Interviewer: The target is a DUF4926 domain-containing protein from Deinococcus. What chemical problem does the site pose?

Designer: Its strands mix oily side chains with charged ones, so a binder must cover the former without stranding the latter away from water. Every structure and outcome here is computed, not measured.

Interviewer: The target sequence is: MTEWTSYAAGMELLDTVRLNQDLPNKGLRAGAVGVIVEVYTSPDYAYEVEFVNDDGSTNVMLPLRQEQLDPM

The starting nanobody, numbered sequentially rather than by an antibody scheme, is: QVQLQESGGGLVQAGGSLRLSCAASGRTSSILFIGWFRQAPGKEREFVATVRAPSGRLVYADFVKGRFTLSRDNAKNMVYLQMNSLKPEDTAVYYCGANVLINDGGTVYPTMYWGQGTQVTVSS

Is R to L at position 52, in CDR2, favourable for binding?

Designer: Strongly favourable, by prediction. The starting nanobody has no reliable modelled placement, whereas L52 settles against the target's V35, V37 and E50. A shorter, uncharged side chain probably suits those valines better. This becomes the working design.

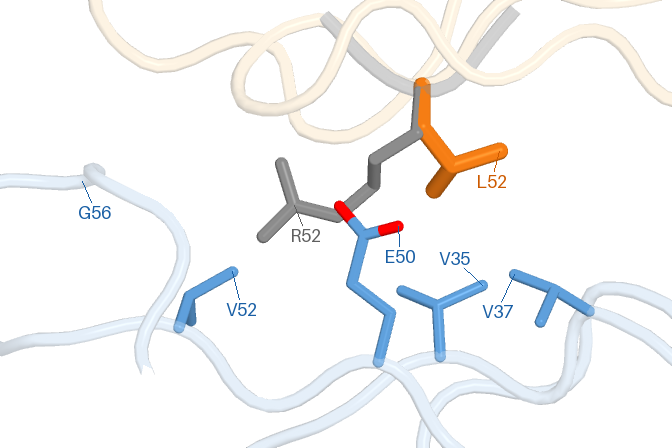
R to L at position 52 (old side chain gray, new orange), with target V35, V37 and E50 in blue. Here and below, any dashes link polar atoms that lie close in one sampled model; the text follows the consensus of the predictions, so the two can differ.

Interviewer: What would you anticipate from S to T at position 55 with Y to F at position 109?

Designer: A predicted decline. In CDR2, T55 keeps serine's hydrogen bond to target E50 but loses the backbone bond to target T58. Binder L32, P54 and R57 also lose contacts. Position 109, in CDR3, only grazes target M72 either way, so I suspect threonine, though neither change is isolated.

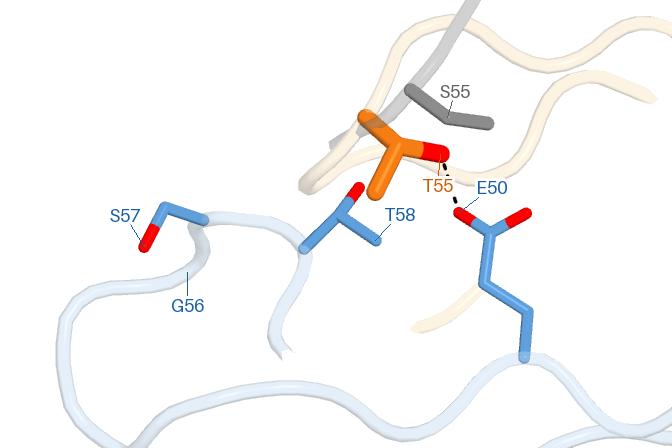
S to T at position 55, near target E50 and T58.

Interviewer: Does S to W at position 55 make a weaker binder?

Designer: Yes, it is predicted to be weaker. Tryptophan lies against target E50, N59 and V60, but serine's hydrogen bonds vanish, as does binder R57's salt bridge to target E38. Extra bulk apparently cannot replace those polar links.

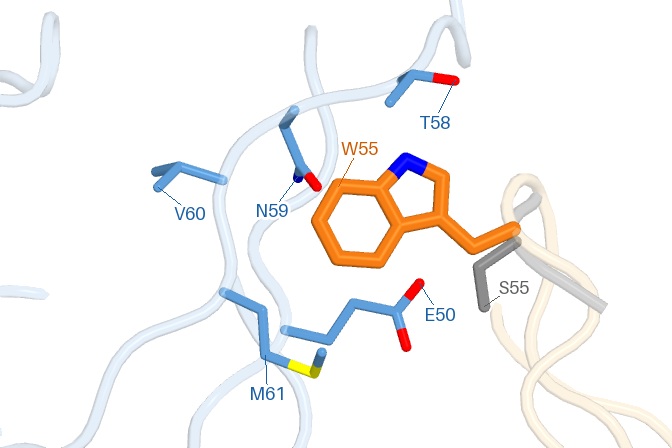
S to W at position 55, near target E50, N59 and V60.

Interviewer: How does L to H at position 52 with S to R at position 55 compare with the working design?

Designer: Its predicted affinity falls far short. H52 touches target V37 but no longer V35 or E50, and R55 rests on target T58 without serine's hydrogen bonds. Either loss could be responsible.

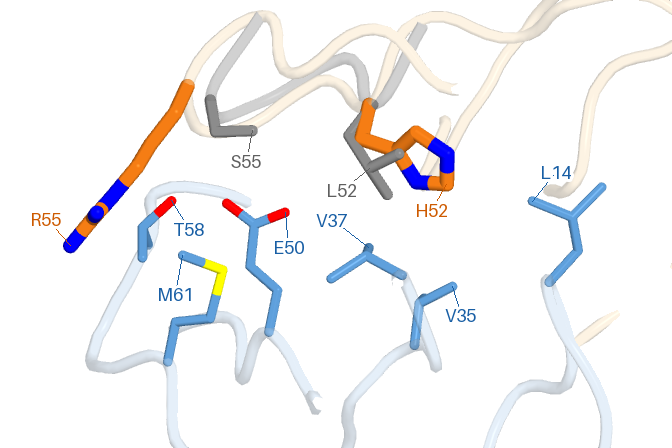
L to H at position 52 and S to R at position 55, near target V35, V37, E50 and T58.

Interviewer: Describe the effect of F to Y at position 33 with R to Y at position 57.

Designer: Predicted affinity rises, and both changes enter the working design. In CDR1, Y33 retains contact with target L14 and V35 while leaving W4. In CDR2, Y57 still covers target V37 and M61 but gives up the E38 salt bridge. Binder V108 gains a backbone hydrogen bond to target R18. A ring may suit V37 and M61, but I cannot divide the credit.

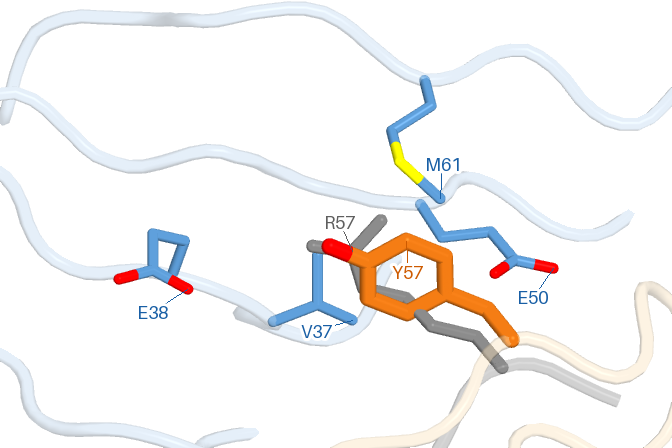
R to Y at position 57, near target V37, E38 and M61.

Interviewer: Is S to G at position 30 favourable or unfavourable?

Designer: Neither; it looks neutral in the prediction. This CDR1 position has no lasting target contact with either residue. Binder V108's bond to target R18 disappears at no evident cost. The working design keeps serine.

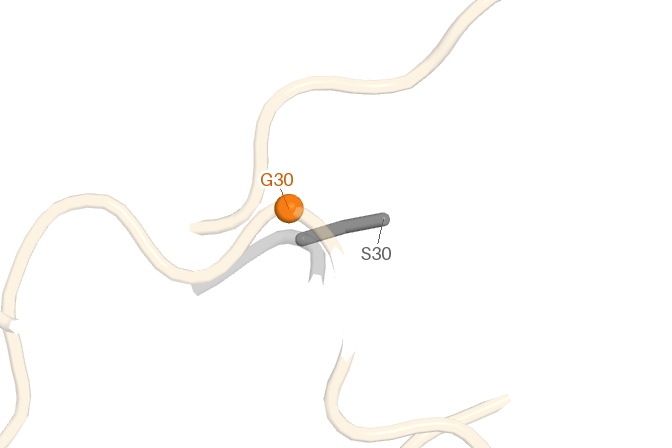
S to G at position 30, with no target residue close enough to draw.

Interviewer: What do you expect from Y to F at position 33 with Y to K at position 57?

Designer: Poorer predicted binding. F33 still meets target L14 and V35, and K57 still meets target V37 and M61, so the contacts don't explain it. The missing hydroxyl at 33 or the missing ring at 57 might matter.

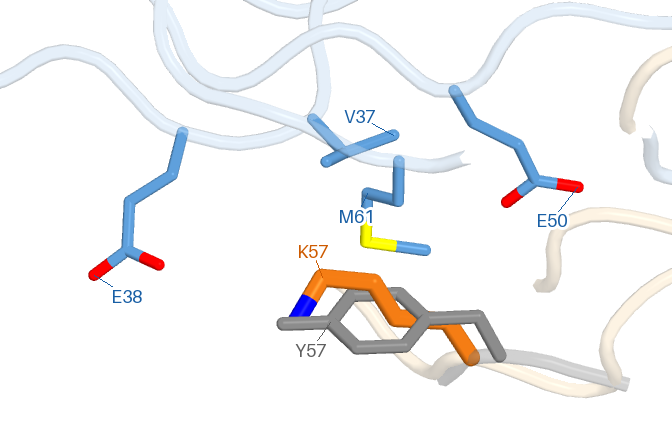
Y to K at position 57, near target V37, E38 and M61.

Interviewer: Would V to L at position 59 with L to H at position 101 weaken binding?

Designer: Yes, greatly, in the model. In CDR2, L59 keeps target V37 but trades L13 for L14. In CDR3, H101 stays on target V33, offering a polar ring to an oily partner. Binder Y33 gains a hydrogen bond to target L14's backbone, while binder N99 loses one to target T16. The blame cannot be apportioned.

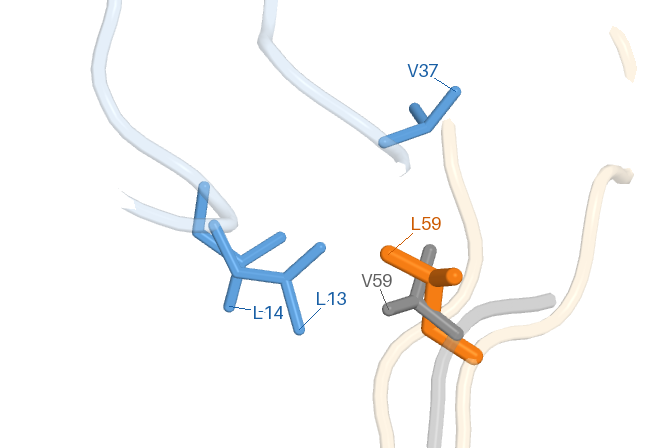
V to L at position 59, near target L13, L14 and V37.

Interviewer: How does T to Y at position 50 measure up to the working design?

Designer: It is predicted to fall well below it. This CDR2 threonine just brushes target L14, and with tyrosine the complex has no dependable placement. I infer there is little room for a ring.

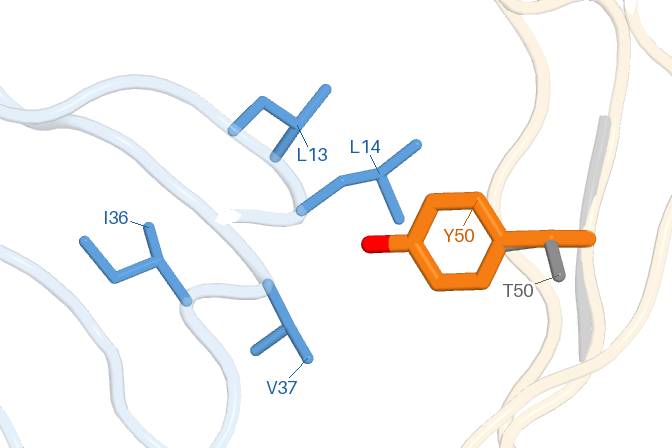
T to Y at position 50, near target L13, L14 and V37.

Interviewer: What happens to affinity with Y to R at position 33?

Designer: Predicted affinity drops sharply. Tyrosine lies against target L14 and V35, whereas the arginine mutant finds no convincing pose. Pressing a charge onto those hydrophobic residues is probably costly.

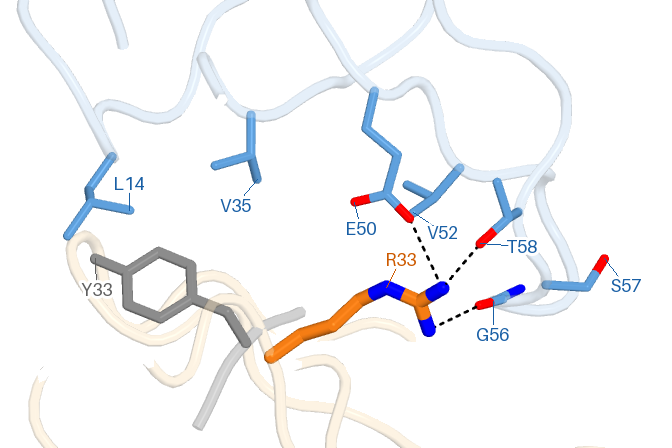
Y to R at position 33, near target L14 and V35.

Interviewer: Does L to W at position 101 help or hurt?

Designer: It hurts badly, by prediction. Leucine touches target V33, while tryptophan moves to target V52, N53, D54 and G56. The larger ring seems to abandon a hydrophobic fit for more polar surroundings.

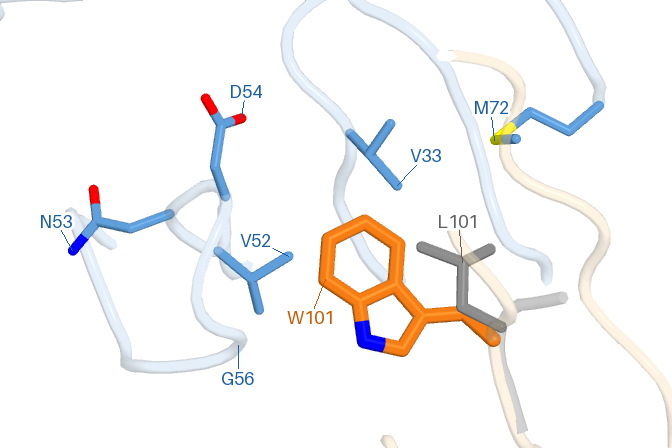
L to W at position 101, near target V33, V52, N53 and D54.

Interviewer: What would you anticipate from V to D at position 108?

Designer: Essentially no change in predicted binding, so valine stays. This CDR3 residue loses its backbone hydrogen bond to target R18, and aspartate only skims R18 and M72. A nearby opposite charge does not guarantee a salt bridge.

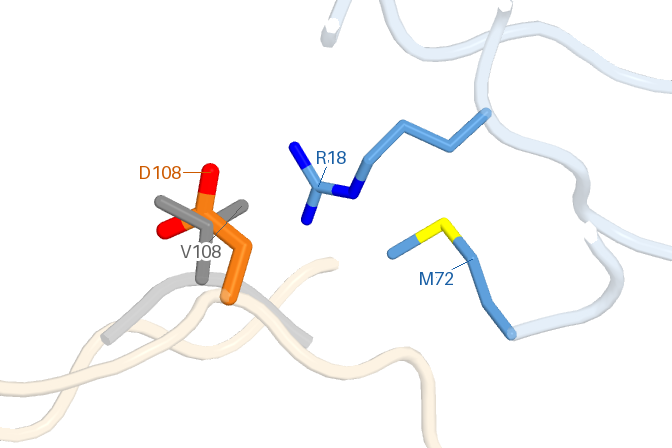
V to D at position 108, near target R18 and M72.

Interviewer: Does L to Q at position 52 give a weaker binder?

Designer: No, a stronger one is predicted, and it becomes the working design. Glutamine keeps leucine's contacts with target V35, V37 and E50, and adds a hydrogen bond to E50. Binder Y33 gains a bond to target L14's backbone, binder S55 gains a backbone bond to E50, and binder V59 reaches L14. Glutamine's carbon stem probably serves the valines while its amide satisfies the glutamate.

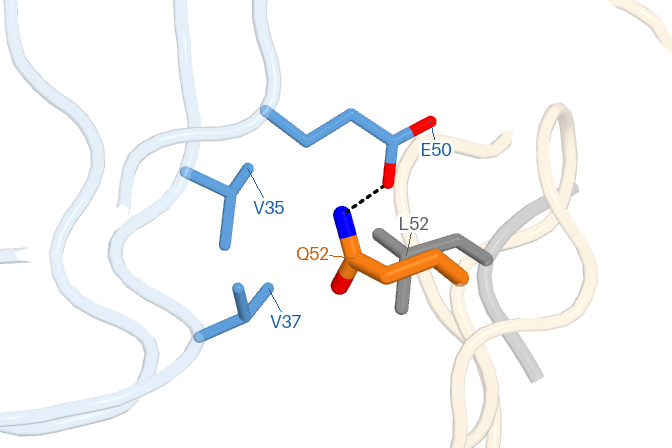
L to Q at position 52, near target V35, V37 and E50.

Interviewer: How does Y to W at position 33 with Y to R at position 57 compare with that?

Designer: It falls short in predicted affinity. W33 preserves tyrosine's contacts. Y57 by now hydrogen-bonds to target E38; R57 substitutes a salt bridge and keeps V37 and M61. Elsewhere, binder V59 loses target L14 and binder V108 its bond to target R18. The salt bridge does not rescue this pair, though either change may be at fault.

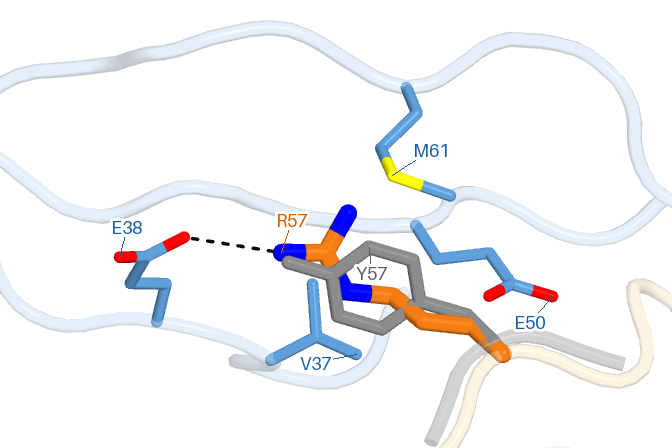
Y to R at position 57, near target V37, E38 and M61.

Interviewer: Describe the effect of V to I at position 59.

Designer: Predicted affinity holds steady. Isoleucine keeps target L13 and V37 but loses L14. A similar branched side chain seems to serve equally well, and the working design retains valine.

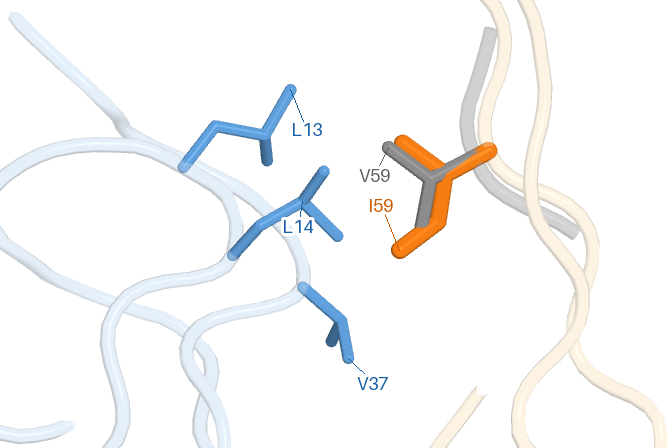
V to I at position 59, near target L13, L14 and V37.

Interviewer: Is P to I at position 110 favourable?

Designer: Very unfavourable, in the model. Both residues contact target T16 and M72. Binder V108's bond to target R18 goes, but other mutants lose that harmlessly, so the contacts explain little. Proline may hold CDR3 in shape.

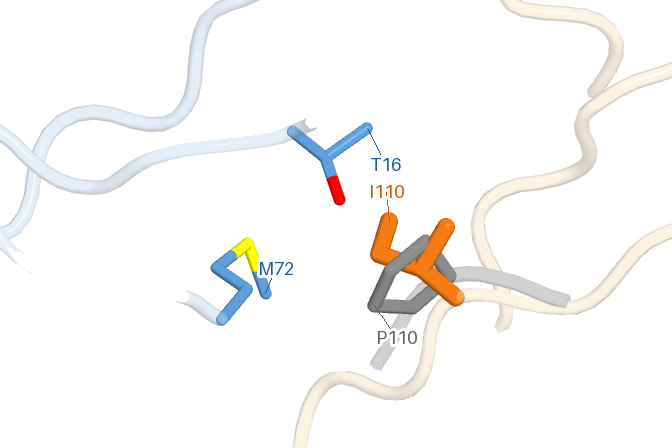
P to I at position 110, near target T16 and M72.

Interviewer: What do you expect from T to R at position 50 with S to T at position 55?

Designer: A steep predicted decline. The working design has T50 against target L14 and S55 bonded to target E50 and T58, but this mutant cannot be placed reliably. Crowding at binder position 50 would fit the tyrosine result, although T55 may contribute.

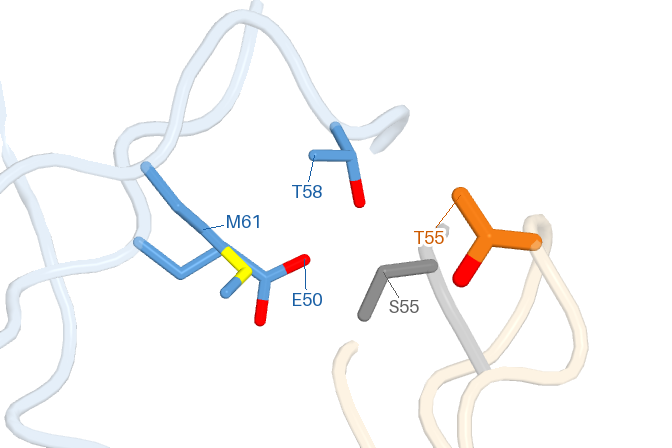
S to T at position 55, near target E50, T58 and M61.

Interviewer: Which design comes out best overall?

Designer: The one carrying F to Y at position 33, R to Q at position 52 and R to Y at position 57. It has a confident modelled interface and is predicted to bind far better than the start.

Its sequence is: QVQLQESGGGLVQAGGSLRLSCAASGRTSSILYIGWFRQAPGKEREFVATVQAPSGYLVYADFVKGRFTLSRDNAKNMVYLQMNSLKPEDTAVYYCGANVLINDGGTVYPTMYWGQGTQVTVSS

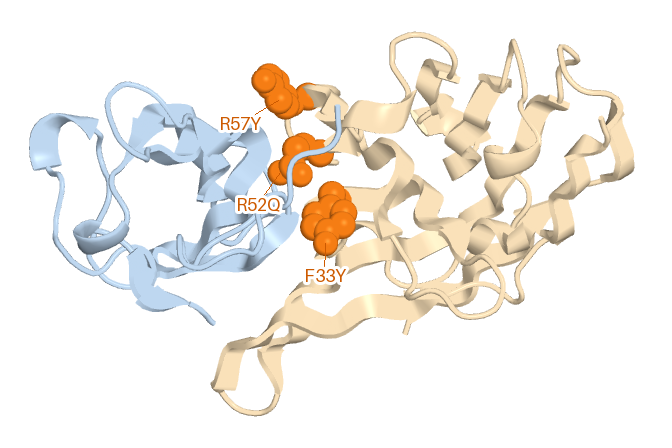
The final complex, with target pale blue, binder pale orange and side chains that differ from the start as orange spheres.

Interviewer: What does this target want from a binder?

Designer: The predictions favour covering its hydrophobic residues while hydrogen-bonding to the neighbouring glutamates. Uncharged Q52 does both at target V35, V37 and E50, and little S55 bonds to target E50 and T58. The tyrosines are favoured as a pair: binder Y33 over target L14 and V35, and binder Y57 over target V37 and M61, reaching E38.

Around that core, the models prefer a small threonine at binder position 50, valine or isoleucine at 59, leucine at 101 and proline at 110. Binder positions 30 and 108 tolerate the changes tried. The predictions discourage arginine at 33 or 52, bulk at 50, 55 or 101, and counting on a salt bridge to carry the interface.